Designing a minibinder against a bacterial deaminase-reductase domain

The surface our binder covers is a helix and its neighbouring stretches of chain, offering a greasy patch, a histidine and an arginine, with a pair of aspartates nearby. It belongs to a bifunctional deaminase-reductase C-terminal domain-containing protein from Candidatus Uhrbacteria, and the binder is a 72-residue, two-helix miniprotein. Every structure and binding effect here is computed, and would need experiments to confirm it.

Target sequence: MRTTLFMAMSLNGFIARPDGEEDFLSMAHWADYVRFAHMYGNVIFGRKTYEAVMNWTDHNGFDDLLGVTKIILSNDVNMEVPPEFVVLPSPHEAMHFLAESGFDHAFVCGGSQVNTAFLKEHLINEIILNIEPVLVGEGKRVFAEDDFLEKLTFTSKQERENGIVTLTYQTDAPEFEHHHH

Starting binder: MTELERLELMYDVYVEIYFMEKERYAEVAEKLAKGEIDPKLARKVLAYAKRNIEEYARRVEETFREIERVRQ

Structure prediction before any mutation:
Amino acid sequence: MRTTLFMAMSLNGFIARPDGEEDFLSMAHWADYVRFAHMYGNVIFGRKTYEAVMNWTDHNGFDDLLGVTKIILSNDVNMEVPPEFVVLPSPHEAMHFLAESGFDHAFVCGGSQVNTAFLKEHLINEIILNIEPVLVGEGKRVFAEDDFLEKLTFTSKQERENGIVTLTYQTDAPEFEHHHH
Amino acid sequence: MTELERLELMYDVYVEIYFMEKERYAEVAEKLAKGEIDPKLARKVLAYAKRNIEEYARRVEETFREIERVRQ
């Protein structure tokens, strides 16, 4: 099973403001997010991302993800969530859940702590970045500060109409194996 | 982004999802008929895909009508 990390960021590398607001991210990024989530049939994100999207008033939010398996990574596994969400405490538990559910691809969409947890477990195979044509003065990065260095292989770039540049990289991480016999 | 541009973008997204779900339905139905998939799993996926086909067909129609309204 392969894992894709997908994030939008400012030109200078921020995925969110310090309070977690993602107000500078485009509708074009949301369209890509919805397309990928339906293509893979699942999405994995943190509690803060869940709360942020649930508070949107000018977008459909998770209503655009009907029928997508939605996994919240949180140590608060008893948090009250609608039935279409699954709360799991770790990257490995999310991967086991997806494999047992018949998925062959996992789709990870932040925030910083979730992305870092997956990276450190060597679970990310592909990174897709939508670079937004904005500068943000401070905020949250794609990955939290931690002790890692990962070499990437560039695979593609695409200019978008709205000034977004989409970049795709591969890691050297192995594919996740669910069962050994 | 203008209201019309937003509507046109989401229209395209809903059309793509509609066809993704139709393709998924056809593929799983074929595997079920050939005995290449667990029947219990296949029936769950088929029921799910059918509900999504209907929902996103409705959204395509609604979004198209809204595009026409804004263009007037």

The binder's first helix runs along target M27, A31, V34, R35, H38 and M39, while its second reaches target D63, D64 and L66. Substitutions are always in the binder, and each design is made from the current lead, initially the starting sequence.

1. Binder M1 rests on target M27, and Y14 hydrogen-bonds to target N60 and D64. How does a design with M1W and Y14N fare against the current lead? Far worse, by prediction. W1 still covers M27, but N14 holds no steady contact, and binder M10 leaves M27 while R59 loses its salt bridge to D64. Asparagine is probably too short to replace tyrosine here.

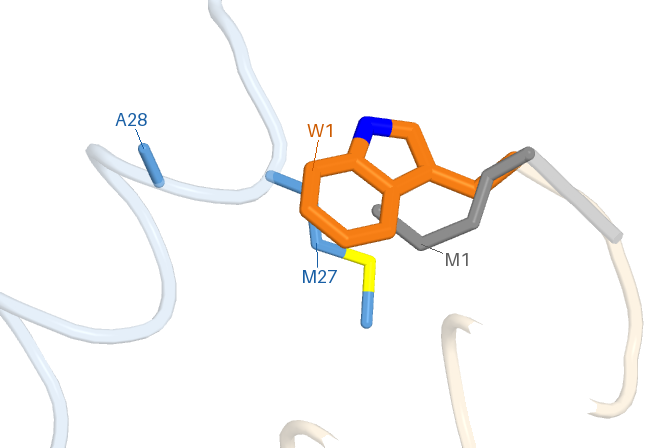
M1W beside target M27 and A28, with the old binder laid onto the new pose, the old side chain gray, the new one orange and target residues blue. Here and below, any dashes link polar atoms that lie close in one sampled model; the text counts only contacts that most of the models share.

2. Binder R24 and N52 hydrogen-bond to the target backbone at H38 and L66, R59 pairs with target D63 and D64, and Y48 has no steady partner. What happens with R24Q, Y48F, N52Q and R59N? Predicted binding deteriorates. Q52 keeps its bond and F48 meets target G67, but Q24 and N59 lose hold. Removing positive charge opposite the aspartates is a plausible cost.

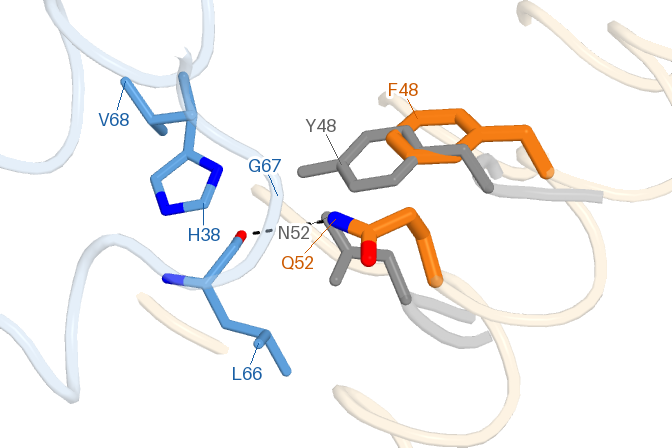
N52Q and Y48F with target H38, L66, G67 and V68.

3. Binder Y48 is still unengaged, while Y56 lies against target H38 and hydrogen-bonds to it and to the D64 backbone. Do Y48L and Y56F make a weaker or stronger partner? Stronger, the model suggests, and this becomes the current lead. F56 stays against H38, L48 grazes target G67, and binder M10 gains target W30. The ring seems to matter more than the hydroxyl, though either substitution could supply the gain.

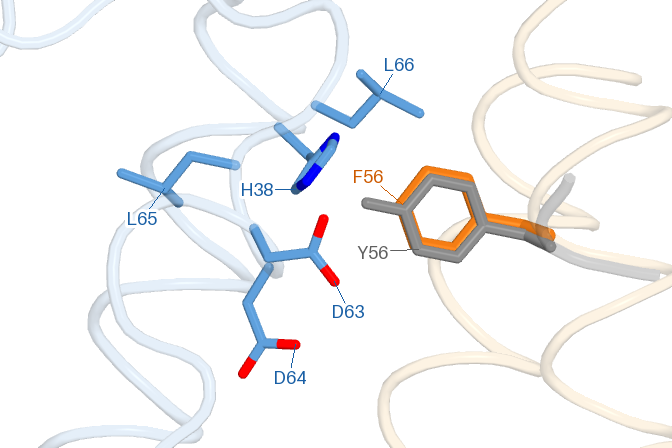
Y56F with target H38, D63, D64, L65 and L66.

4. Binder M20 lies across target H38 and M39, E21 brushes H38, and E55 rests on target L66. Do M20F, E21V and E55D do anything to binding? Yes, they are predicted to weaken it greatly. D55 keeps L66, but F20 holds only M39, V21 has no steady partner, and binder R24 loses its bond to H38. A rigid ring may fit this spot less well than flexible methionine.

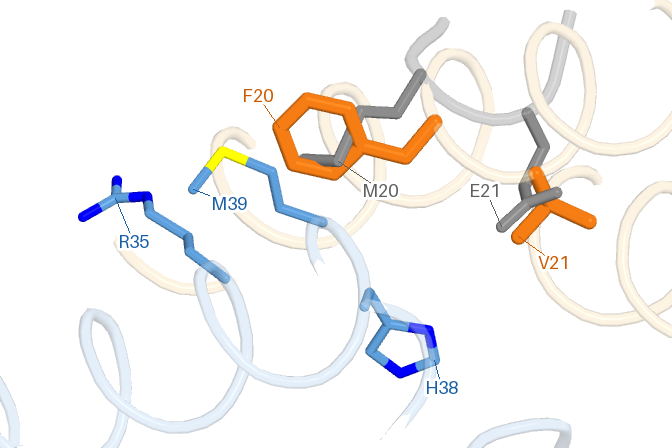
M20F and E21V with target R35, H38 and M39.

5. With binder M1 on target M27 and E55 on target L66, how does the combination of M1Q and E55D compare? It is computed to fare worse. Q1 lets go of M27, and although D55 keeps L66, binder R59 loses its salt bridge to target D63. Polar glutamine may suit the greasy patch poorly, or the shorter acid may unsettle R59.

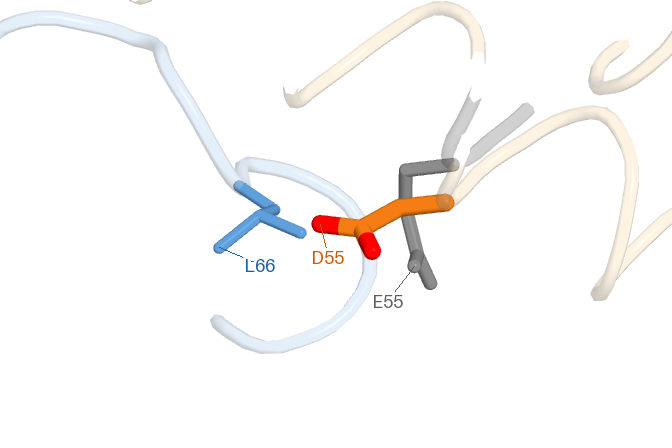
E55D beside target L66.

6. Binder Y14 bonds to target N60 and D64, and F56 lies on target H38. What becomes of binding with Y14W and F56Q? It is expected to deteriorate. W14 sits against target V34 and D64 without those hydrogen bonds, Q56 hardly reaches H38, and binder R59 loses its salt bridges. Extra bulk at 14 apparently cannot make up for the missing hydroxyl and the lost ring at 56.

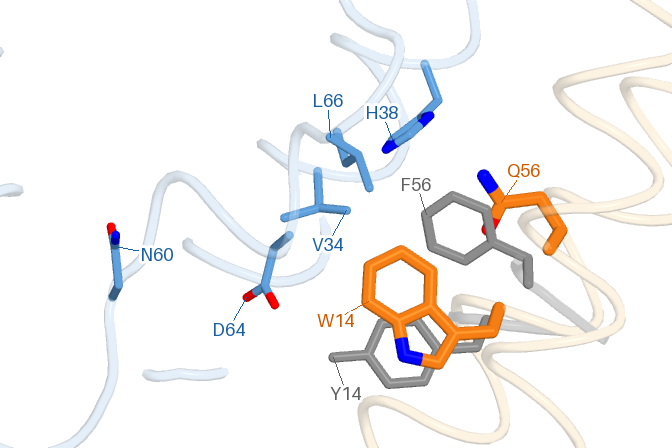
Y14W and F56Q with target V34, H38, N60, D64 and L66.

7. Binder L9 covers target M27 and A31, M10 covers M27 and W30, Y14 bonds to N60 and D64, and L41 grazes target S101. Is a design with L9I, M10Q, Y14F and L41I weaker or stronger? Weaker, in the prediction. Q10 keeps both partners, but I9 loses A31, I41 loses S101, and F14 settles on W30. Phenylalanine cannot make tyrosine's hydrogen bonds, which may explain part of the decline.

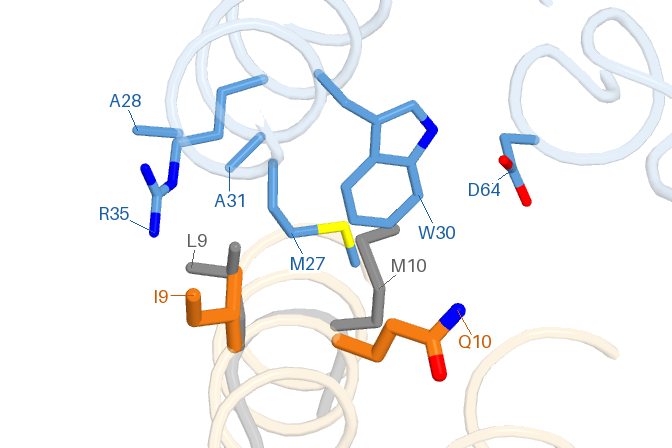
L9I and M10Q with target M27, A28, W30, A31, R35 and D64.

8. Alongside Y14's bonds to target N60 and D64, binder E16 forms a salt bridge with target R35, and E21 and L48 brush target H38 and G67. Do Y14F, E16H, E21D and L48D affect binding? Yes, modelled binding falls sharply. F14 only skims W30 and D64, H16 touches R35 without the salt bridge, and neither new aspartate finds a steady partner. Losing polar anchors on both sides of the helix is a likely reason.

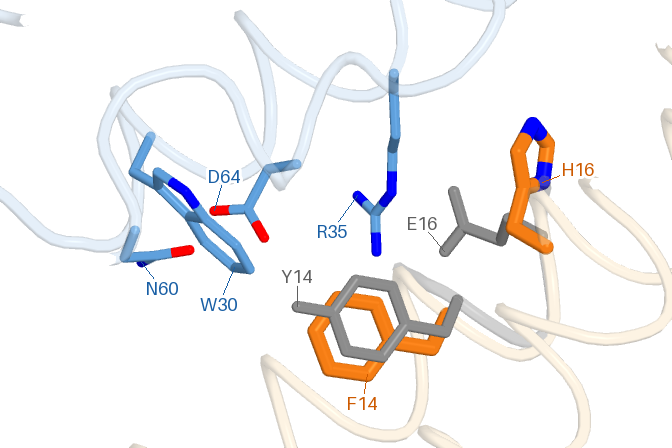
Y14F and E16H with target W30, R35, N60 and D64.

9. Binder L9 sits on target M27 and A31, and R59 pairs with target D63 and D64. How does the design carrying L9F and R59Y fare? Worse, according to the model. F9 shifts to target A28, and binder F56 picks up target L66. Y59 keeps a hydrogen bond to the D63 backbone but forms no salt bridge, suggesting again that charge is useful here.

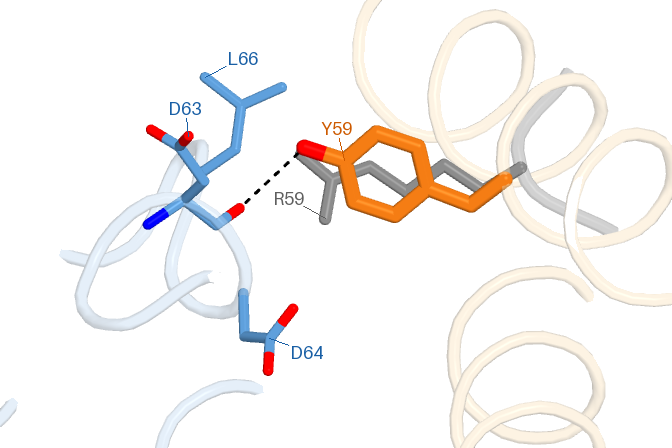
R59Y with target D63, D64 and L66.

10. Take binder L9 and R59 with those same partners, plus M20 on target H38 and M39. What happens with L9E, M20F and R59W? Predicted binding deteriorates severely. The model cannot place the binder reliably, so there are no contacts to interpret. An acid on the greasy patch and an uncharged ring facing the aspartates are both chemically suspect.

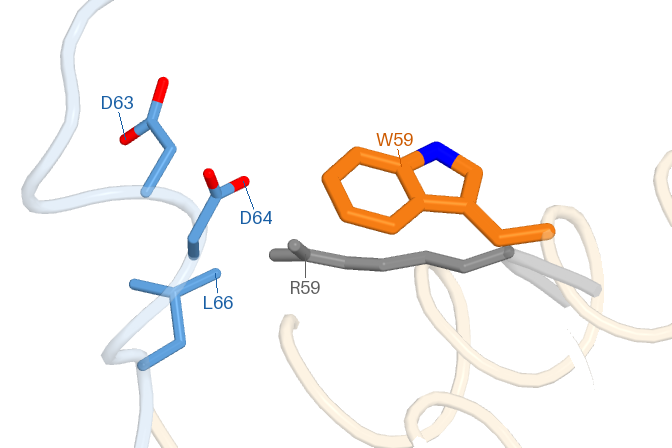
R59W with target D63, D64 and L66.

11. Binder M10 covers target M27 and W30, and F56 lies on target H38. Do M10S and F56H give a weaker or stronger partner? Much weaker, the calculation says. S10 has no lasting contact, H56 scarcely meets H38, and binder R59 loses its salt bridge to target D63. Smaller, more polar side chains presumably leave both surfaces poorly covered.

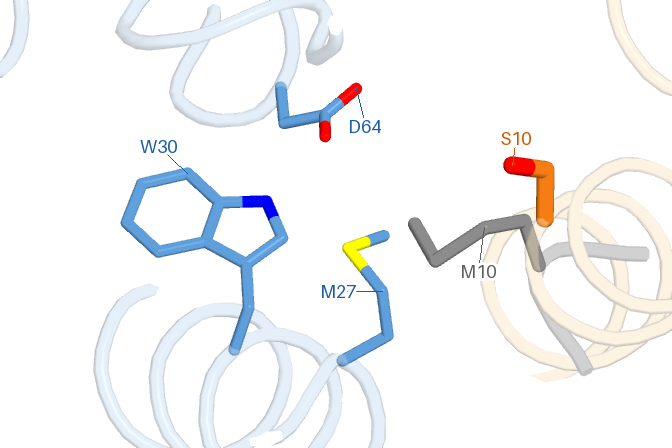
M10S with target M27, W30 and D64.

12. Binder I17 presses on target H38, N52 now only brushes target L66 and G67, and A29 has no steady partner. Do I17A, A29I and N52G change anything? Yes, they greatly strengthen predicted binding, giving a new current lead. The substituted positions keep much the same contacts, but binder E21 now hydrogen-bonds to H38 and lies against it and G67. Smaller residues at 17 and 52 may let the helices settle closer, even though binder M10 loses W30 and R59 loses its D63 salt bridge.

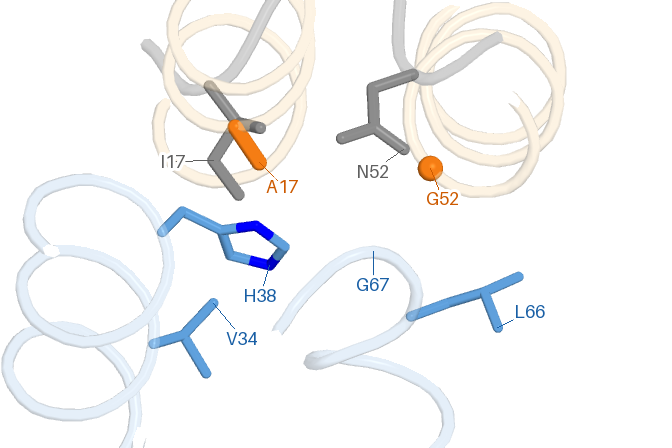
I17A and N52G with target V34, H38, L66 and G67.

13. Binder V13 nestles among target A31, V34 and R35, Y14 bonds to N60 and D64, and R51 leans on target L66. How does a design with V13E, Y14H and R51L compare? It is predicted to fare far worse. No trustworthy binding arrangement emerges, so any explanation is tentative, but glutamate would bring a charge into the snug, largely nonpolar site that valine fills.

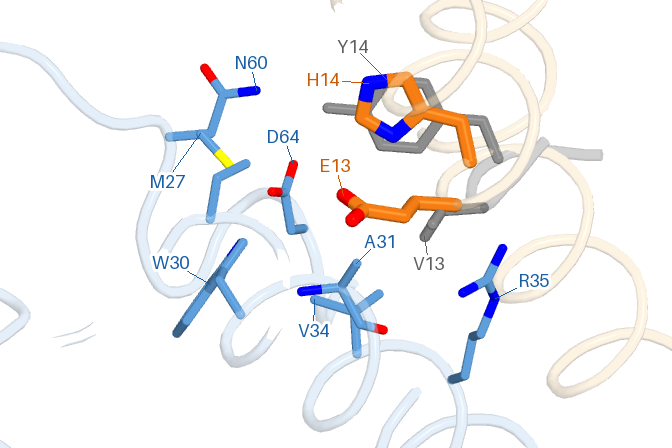
V13E and Y14H, with the variant laid onto the earlier design's pose, beside target M27, W30, A31, V34, R35, N60 and D64.

14. Binder R24 bonds to the target's H38 backbone and touches G41, I37 rests on target S101 and G102, and L46 and R65 have no steady partners. What follows from R24N, I37V, L46A and R65A? Computed binding improves, and this becomes the current lead. N24 keeps the backbone bond and V37 keeps both partners. Binder K31 now lies on target G102, and binder D38 makes a backbone hydrogen bond with target E100. Better seating of the binder's turn may outweigh a new approach of like charges, binder E27 and target D104, though no single substitution can be credited.

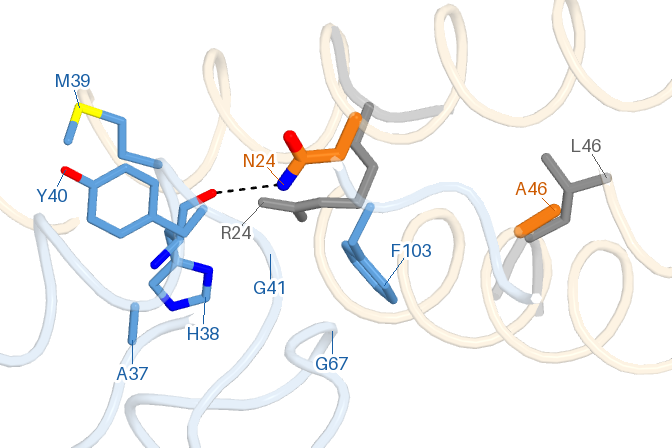
R24N and L46A with target A37, H38, M39, Y40, G41, G67 and F103.

15. Binder A42 grazes target S101, V45 sits on target F103, and L48 lies against target G67 and E84. With A42L, V45I and L48R, is the binder weaker or stronger? Weaker, as modelled. I45 adds S101 and R48 hydrogen-bonds to target T69, but binder K31 loses G102 and its salt bridge to target D104. The larger side chains may push this end of the binder out of place.

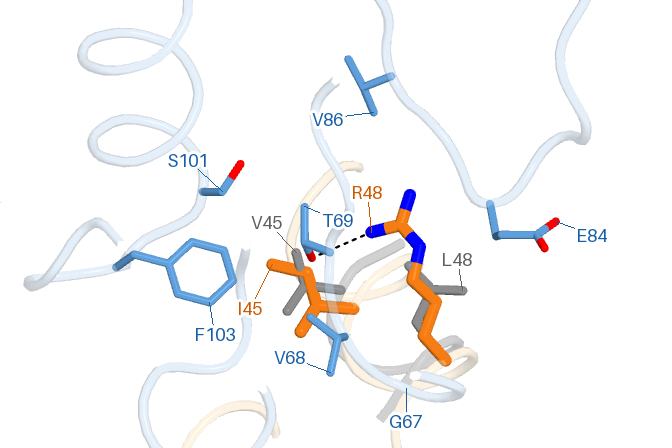
L48R and V45I with target G67, V68, T69, E84, V86, S101 and F103.

16. Binder D12 brushes target R35, E16 forms a salt bridge with it, and M20 covers target H38 and M39. Do D12S, E16D and M20G do anything to binding? Not really: the prediction is about level, and the current lead stays. S12 hydrogen-bonds to R35 and D16 keeps the salt bridge, while G20 hardly touches H38 and binder Y14 lets go of target D64. Gains and losses may cancel.

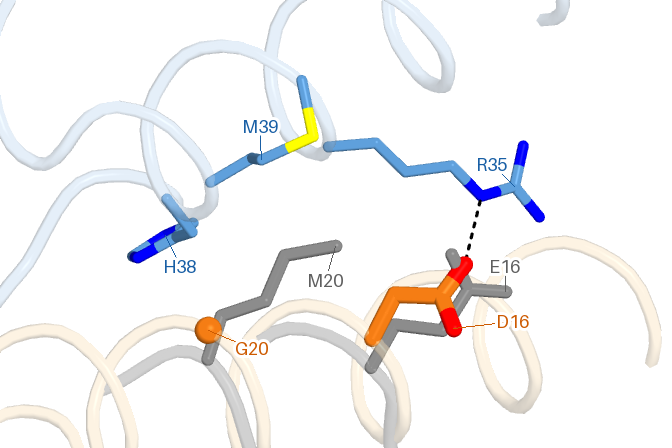
E16D and M20G with target R35, H38 and M39.

The best design overall is design 14, predicted to bind far better than the start, with a confidently modelled interface. It carries Y48L and Y56F, then I17A, A29I and N52G, then R24N, I37V, L46A and R65A.

Final binder: MTELERLELMYDVYVEAYFMEKENYAEVIEKLAKGEVDPKLARKVAALAKRGIEEFARRVEETFAEIERVRQ

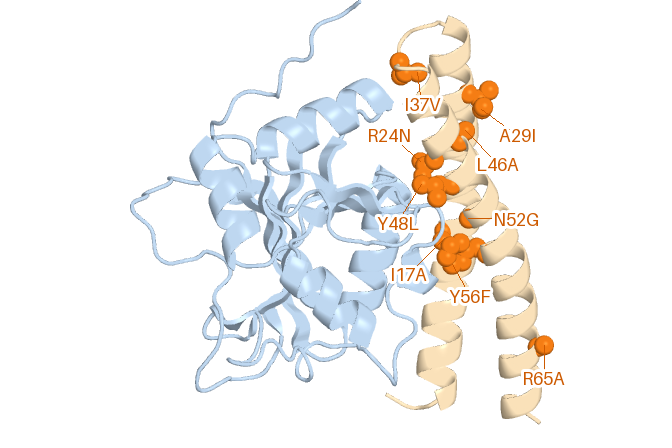
The whole final complex, with the target pale blue, the binder pale orange and the side chains that differ from the start as orange spheres.

What, then, does this target want? Since substitutions always came in groups, these preferences are inferences. The predictions favor nonpolar binder residues M1, L9, M10 and V13 along the target's M27 to V34 patch. Facing the target's polar groups, they favor tyrosine at 14 for N60 and D64, an acid of either length at 16 for R35, and arginine at 59 for the aspartates.

Around target H38, they favor phenylalanine at binder position 56, glutamate at 21, small residues at 17 and 52, and asparagine at 24 to reach the backbone. Position 20 accepts methionine, or glycine in the company tested. Near the binder's turn, they favor K31 facing target D104 and modest nonpolar residues at 37, 41, 45 and 48.

The predictions argue against charges at binder positions 9, 13 and 48, serine at 10, a ring at 20, glutamine or histidine at 56, added bulk at 42 and 45, and the replacement of Y14 or R59.